# Reading a minibinder's interface with an AsnC/Lrp domain, swap by swap

The target is an AsnC/Lrp ligand-binding-domain protein from Bacteroidota, and the sequence used here may be just one domain of it.

Target sequence: MEESGIVKGKKLSIDLKALGYDVIAFIGIYLEKSSLYDSVAKELKKIPQIVRLNYTTGNYSMFAEIVCKDIQQLRFVLHDELQKIKGIERTETFISLDESLTRNVVVAP

Starting binder, 69 residues: GHNSPQIRLVFRKKDPNSDYATVEVSGRNSTHRFYFPKEDKDFKFTDEHFDEVFAELEKQIAIDLKELQ

The two are predicted to dock like this:
């Protein structure tokens, strides 16, 4: 038995939802100039997948947490939503696969 | 139980020392770097660029998921 090494033209998506994962990403955002802080933050707040936006004095100007249903939604955020925003020099995205068990220990009204 | 796949995706388009915009895709054991020529000051990564990057990202996710088992 030999796998040809040729990937047929299938979609490149892994079905993380069927495996029980959500896609959580943490995005470090570097600005071209610190003076762009307010305008970039205003635009970032329009992105519905961002669930937390923190301002930082460290290596990043801003740090955002986003939650996506799948890899395609992450692509949409990175390609379509973030690239609309002028003033971002670099992004560094850390992708975490969130297991369903993390929600069960802290729920209290 | 801890799950910490260390998949990292770095888009850099404003490196003044380079004629290239770069994307770095890292999994637990490997890093793949793409170099895309910058065509102007308002460079944006194209759909074709994202196709290449996300093909590698999906590959790294699959590798990292196998290592968690």
């Amino acid at each position: 038995m030999e796998e040809s090494g040729i990937v047929k033209g299938k979609k490149l998506s892994i079905d993380l939802k069927a495996l029980g994962y959500d896609v959580i990403a943490f995005i470090g955002i570097y600005l071209e100039k610190s003076s762009l802080y307010d305008s970039v933050a205003k635009e970032l707040k329009k992105i519905p997948q961002i669930v937390r936006l923190n301002y930082t004095t460290g290596n990043y100007s801003m740090f955002a947490e986003i939650v996506c249903k799948d890899i395609q939604q992450l692509r949409f955020v990175l390609h379509d939503e973030l690239q609309k925003i002028k003033g971002i020099e670099r992004t560094e995205t850390f992708i975490s696969l969130d297991e369903s068990l993390t929600r069960n220990v802290v729920v209290a009204p | 139980g801890h799950n910490s796949p260390q998949i990292r995706l770095v888009f850099r388009k404003k490196d003044p020392n380079s004629d290239y915009a770069t994307v770095e895709v890292s999994g637990r054991n490997s890093t793949h770097r793409f170099y895309f020529p910058k065509e102007d000051k308002d460079f944006k990564f194209t759909d074709e660029h994202f196709d290449e990057v996300f093909a590698e990202l999906e590959k790294q996710i699959a590798i990292d998921l196998k290592e968690l088992q």

The site combines a target strand, Glu89 to Ser96, with a helical surface that includes Ile71, Arg75, Leu78, His79 and Gln83. The binder pairs its first strand with the target's and lays its first helix against that surface.

All structures and outcomes here are computed predictions, not laboratory measurements. Each design swaps one binder residue in the parent, the best design so far, and is ranked against it.

## 1. Pro5Ala

Pro5, in a loop before the binder's first strand, rests on the target's Leu97. With alanine, the design ranks about the same and the parent stays. Alanine keeps that contact and, having the backbone NH that proline lacks, forms a backbone hydrogen bond with Leu97, to no apparent benefit.

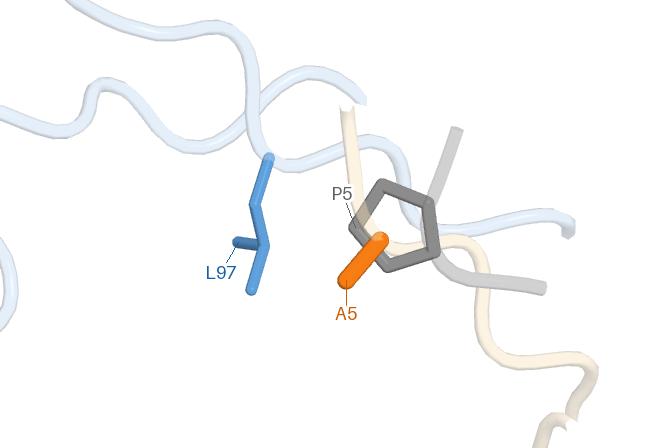
Pro5Ala beside Leu97, with the old side chain gray, the new one orange and target residues blue. Only one of the repeated predictions is pictured each time, with dashes for its possible hydrogen bonds; some don't hold up in repeat predictions, and the text doesn't count them.

## 2. Lys14Asn

Lys14, in the loop after that strand, lies against the target's Glu89 and forms a salt bridge with Glu32. The ranking holds steady, and the swap is dropped. Asparagine hydrogen bonds to Glu32 and the backbone of the target's Ile88, perhaps an even trade.

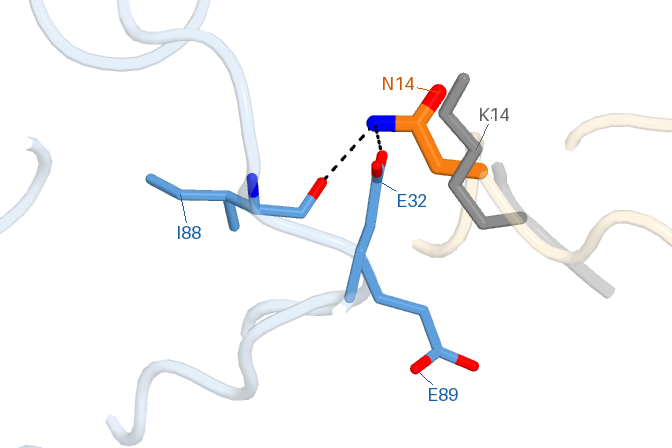
Lys14Asn with the target's Glu32, Ile88 and Glu89.

## 3. Arg12Gly

The binder's strand residue Arg12 presses against the target's Arg90, putting positive charges together. Glycine ranks level with the parent and is not kept. It hardly reaches Arg90, so lost packing may offset the relief from repulsion.

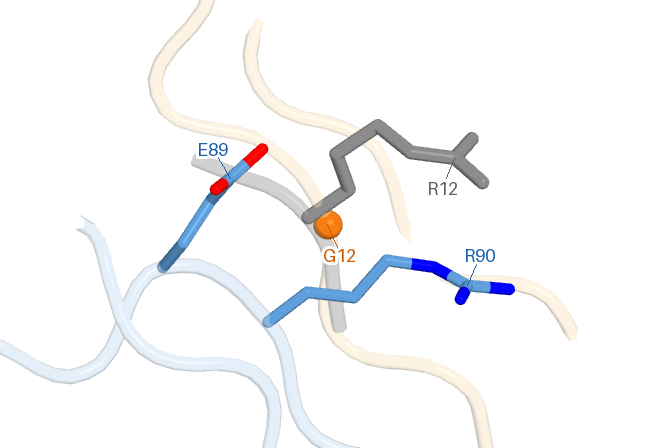
Arg12Gly near the target's Glu89 and Arg90.

## 4. Leu9Tyr

Leu9 pairs with the target's Thr93 through the strand backbone. This design ranks lower, so leucine stays. Tyrosine preserves the pairing and adds packing on the target's Leu78 and Thr93, but the salt bridge from binder Asp47 to target Arg75 disappears. The larger ring may unsettle its surroundings.

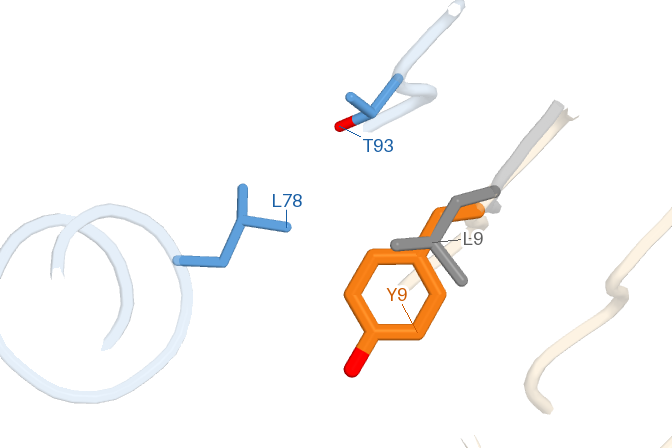
Leu9Tyr with the target's Leu78 and Thr93.

## 5. Lys14Gly

Glycine removes the Lys14 side chain that meets the target's Glu32 and Glu89. The design ranks higher and becomes the parent. Gly14 hydrogen bonds to Glu89 through its backbone. Since asparagine brought no gain, a very small residue may suit this loop better than one reaching for Glu32.

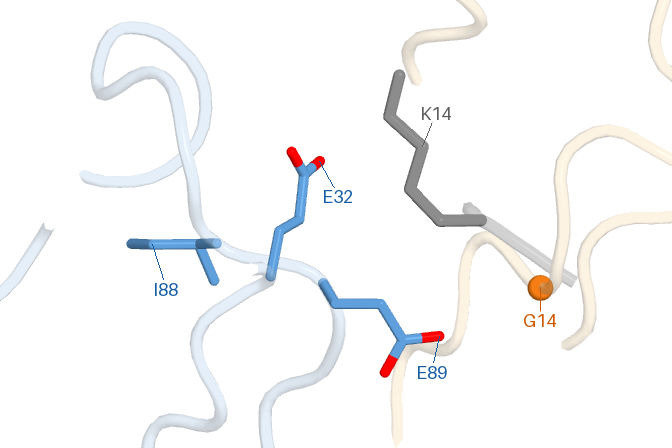
Lys14Gly with the target's Glu32, Ile88 and Glu89.

## 6. Phe45Thr

Phe45, in the loop before the binder's helix, lies against the target's Gln83 and hydrogen bonds to it through the backbone. Threonine ranks far lower and is discarded. It hydrogen bonds to the target's His79 and Gln83, while binder Leu57 loses touch with target Ile95. The ring may support the binder's own shape in a way that polar contacts cannot replace.

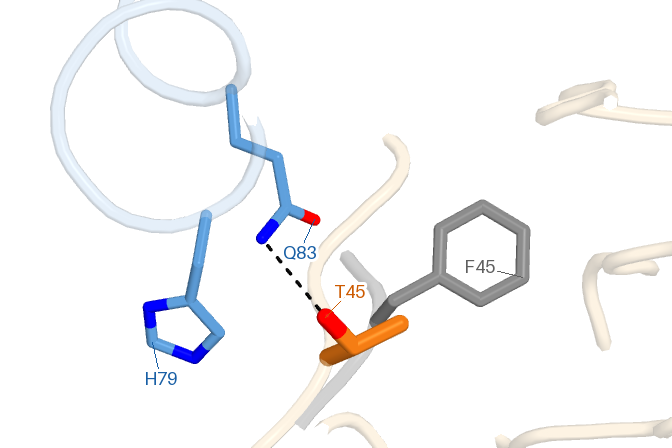
Phe45Thr with the target's His79 and Gln83.

## 7. Thr46Ser

The binder's next loop residue, Thr46, only grazes the target's His79. Serine leaves the ranking essentially unchanged, and the parent stands. Its contact is just as faint, suggesting that threonine's methyl group matters little.

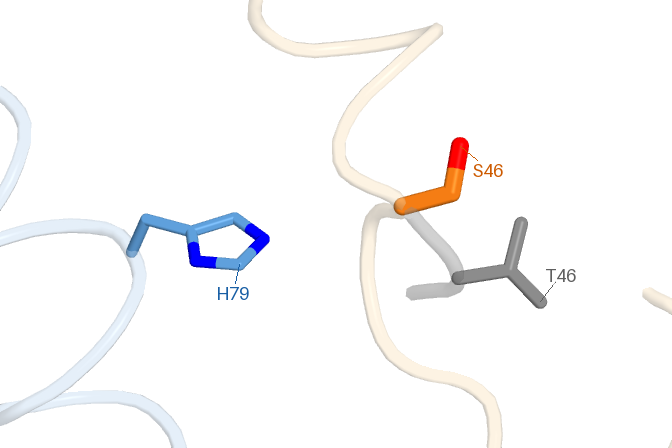
Thr46Ser near the target's His79.

## 8. Gln6Val

Gln6, just before the binder's strand, makes little contact with the target's Ile95. The valine design ties with the parent and is set aside. Valine settles against the target's Phe94, but binder Ile7 loses its packing on Ile95, which may cancel the gain.

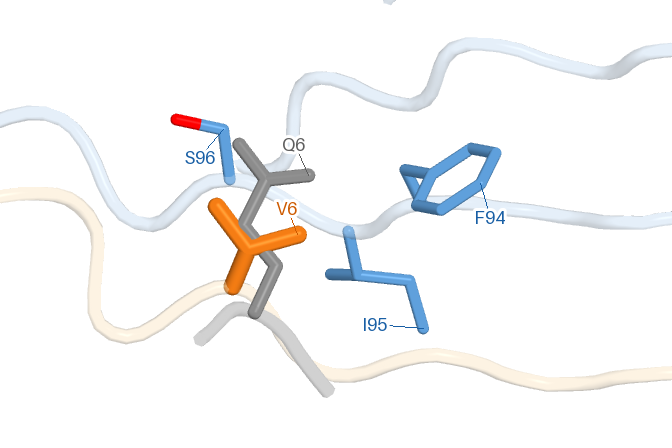
Gln6Val with the target's Phe94, Ile95 and Ser96.

## 9. Phe11Asn

Phe11, on the binder's strand, pairs with the backbone of the target's Thr91. Asparagine ranks lower, so it goes no further. That pairing survives, but binder Lys13 and Gly14 lose their hydrogen bonds to the target's Glu89. The hydrophobic ring may help hold this end of the strand in place.

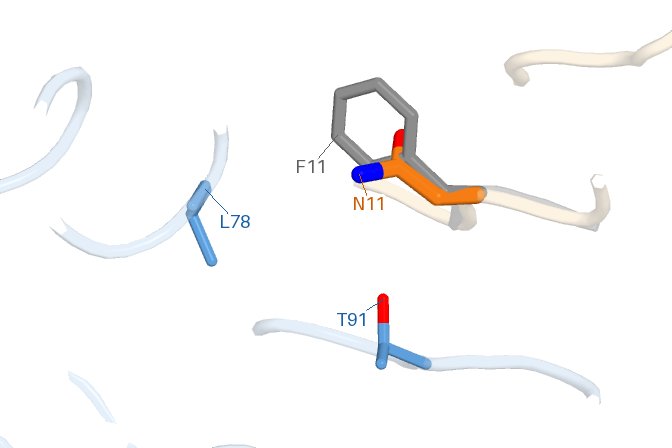
Phe11Asn with the target's Leu78 and Thr91.

## 10. Asp47Leu

At the start of the binder's helix, Asp47 hydrogen bonds with the target's Arg75 and His79. Leucine ranks neither higher nor lower and is not adopted. It leans on His79, while binder Phe45 and Phe50 gain backbone hydrogen bonds to His79 and Arg75 respectively, possibly compensating.

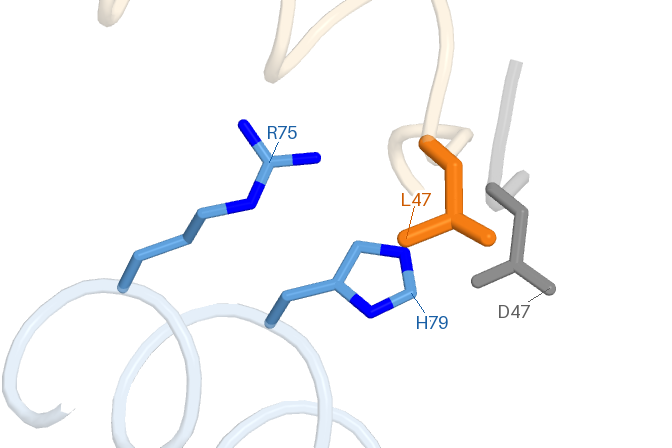
Asp47Leu with the target's Arg75 and His79.

## 11. Phe54Glu

Phe54, midway along the binder's helix, sits against the target's Ile71 and Arg75. The design ranks far lower, and phenylalanine remains. Glutamate still touches Ile71, hydrogen bonds to the target's Gln72 and forms a salt bridge with Arg75. These probably cannot repay the cost of replacing a ring with a charge in a largely hydrophobic patch.

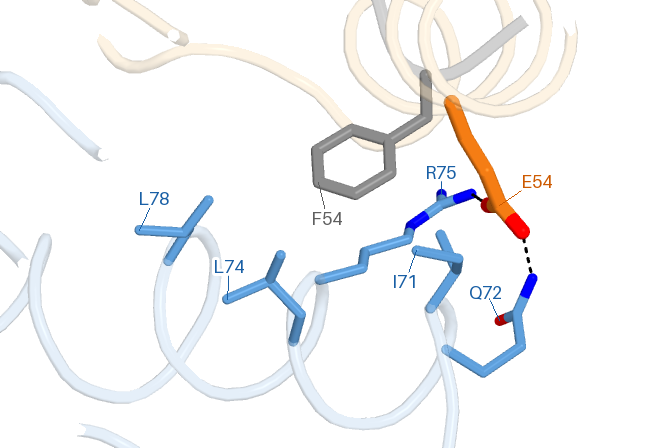
Phe54Glu among the target's Ile71, Gln72, Leu74, Arg75 and Leu78.

## 12. Phe54Tyr

Tyrosine adds a hydroxyl to the same ring against the target's Ile71 and Arg75. It ranks alongside the parent, which is retained. Tyr54 packs against both residues and hydrogen bonds to their backbones. Taken with the glutamate result, this suggests the ring matters more than added polar contacts.

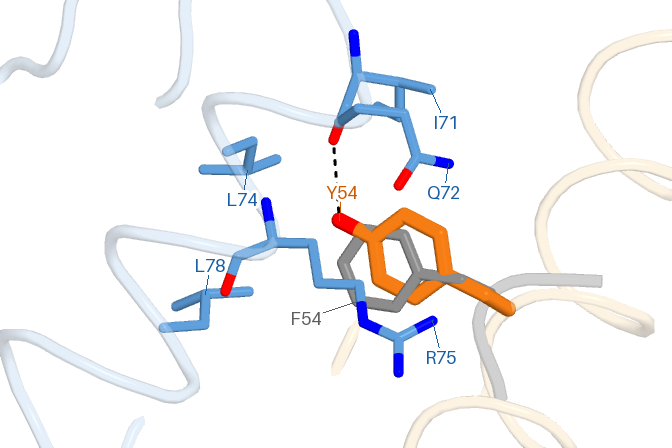
Phe54Tyr among the target's Ile71, Gln72, Leu74, Arg75 and Leu78.

## 13. Arg12Asp

Aspartate reverses the charge of Arg12, which faces the target's Arg90. Ranking higher, this design becomes the parent, with Gly14 carried along. Asp12 lies against Arg90 and forms a salt bridge with it, though it also sits near the target's negative Glu89. Glycine made no difference here, so the gain likely comes from creating attraction as well as removing repulsion.

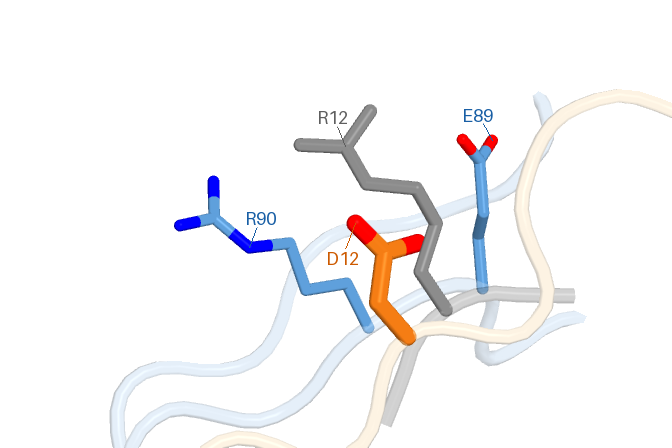
Arg12Asp with the target's Glu89 and Arg90.

## 14. Pro5Ala

In this parent, Pro5 only brushes the target's Ile95 and Ser96. Alanine ranks about level, so proline stays. Ala5 again touches the target's Leu97 and pairs with its backbone, suggesting that extending the strand pairing here adds little.

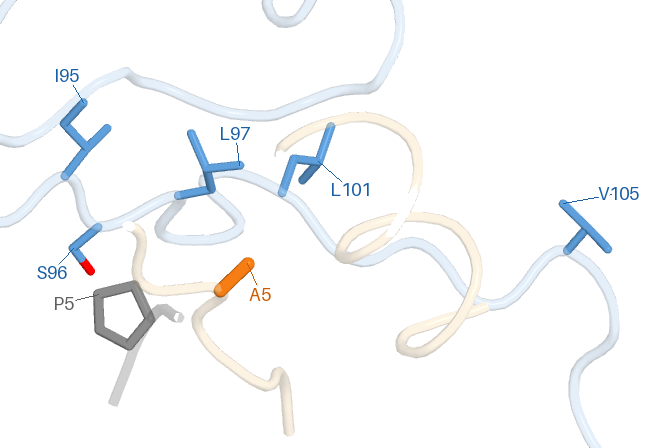
Pro5Ala with the target's Ile95, Ser96, Leu97, Leu101 and Val105.

## 15. Arg8Val

The binder's strand residue Arg8 forms a salt bridge with the target's Glu92, lies on Phe94 and sits near the positive Arg90. The ranking barely moves with valine, and the parent is unchanged. Valine keeps the Phe94 contact while shedding both attraction and repulsion, which may balance out.

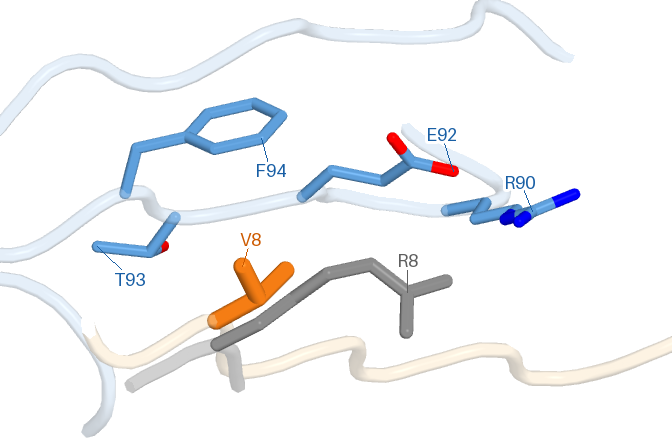
Arg8Val with the target's Arg90, Glu92, Thr93 and Phe94.

## 16. Gly14Ala

Gly14 now scarcely touches the target's Glu89. Alanine earns a similar rank and is not carried forward. It rests against Glu89, as does binder Lys13. Small size, more than anything unique to glycine, seems to suit this position.

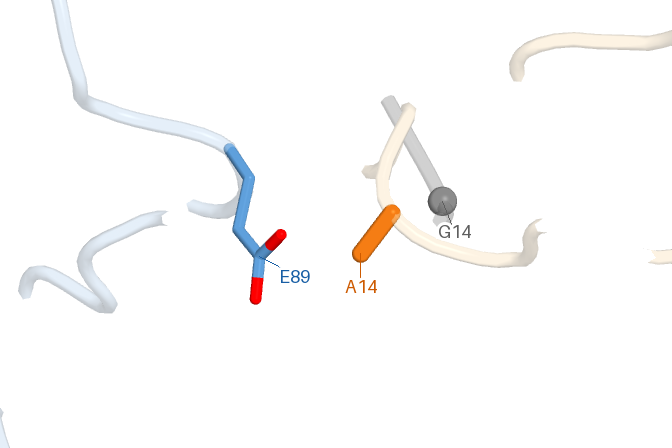
Gly14Ala beside the target's Glu89.

## 17. Phe11Asp

Aspartate replaces Phe11 where the binder's backbone pairs with the target's Thr91. The result ranks lower, leaving the parent in place. Asp11 keeps the pairing and adds side-chain hydrogen bonds to Thr91, but binder Glu58 loses contact with the target's Ser13 and Ile14. As with asparagine, a small polar group seems a poor substitute for the ring.

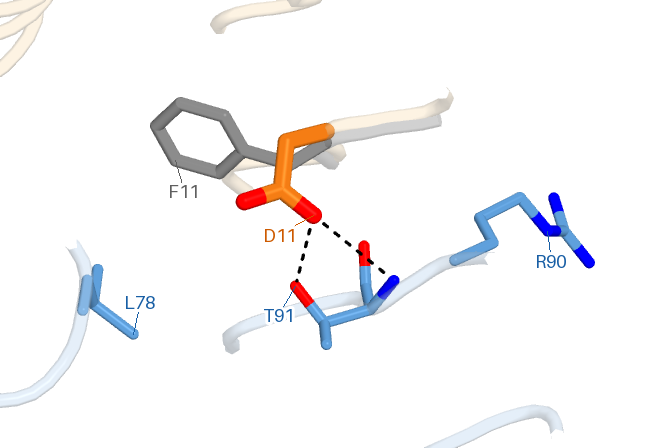
Phe11Asp with the target's Leu78, Arg90 and Thr91.

## The best design

Design 13, carrying Lys14Gly and Arg12Asp, is the overall best. It ranks far higher than the starting binder, and its interface is predicted with confidence.

Final sequence: GHNSPQIRLVFDKGDPNSDYATVEVSGRNSTHRFYFPKEDKDFKFTDEHFDEVFAELEKQIAIDLKELQ

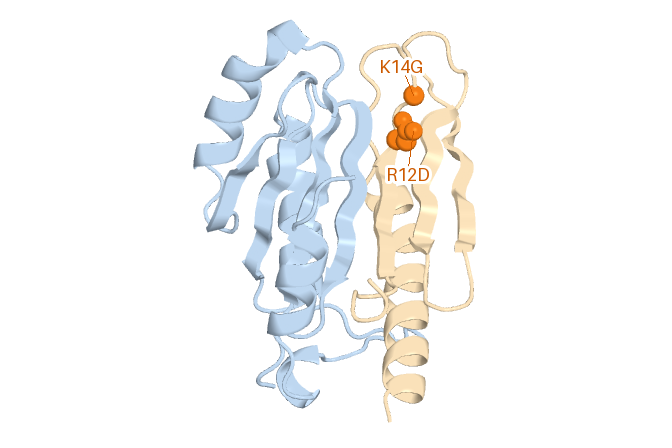
The final complex, with the target pale blue, the binder pale orange and side chains that differ from the start as orange spheres.

## What this target wants

The predictions favor a binder strand whose Ile7, Leu9, Phe11 and Lys13 pair with the backbone of the target's Ile95, Thr93, Thr91 and Glu89. They also favor aspartate at binder position 12, facing target Arg90, and glycine or alanine at 14.

On the helix, binder Phe50 and Phe54 cover the target's Ile71, Arg75, Leu78 and His79, and position 54 does well with either phenylalanine or tyrosine. Binder Leu57, Ile61 and Leu65 extend the hydrophobic contact to the target's Ile95, Ile14, Tyr21 and Leu97. Binder Asp47 and Asp51 form salt bridges with Arg75, although leucine is tolerated at 47. Positions 5, 6, 8 and 46 also accept the swaps tried.

The predictions disfavor enlarging binder Leu9 to tyrosine, or trading the rings at 11, 45 and 54 for smaller polar or charged side chains, even when those bring new hydrogen bonds.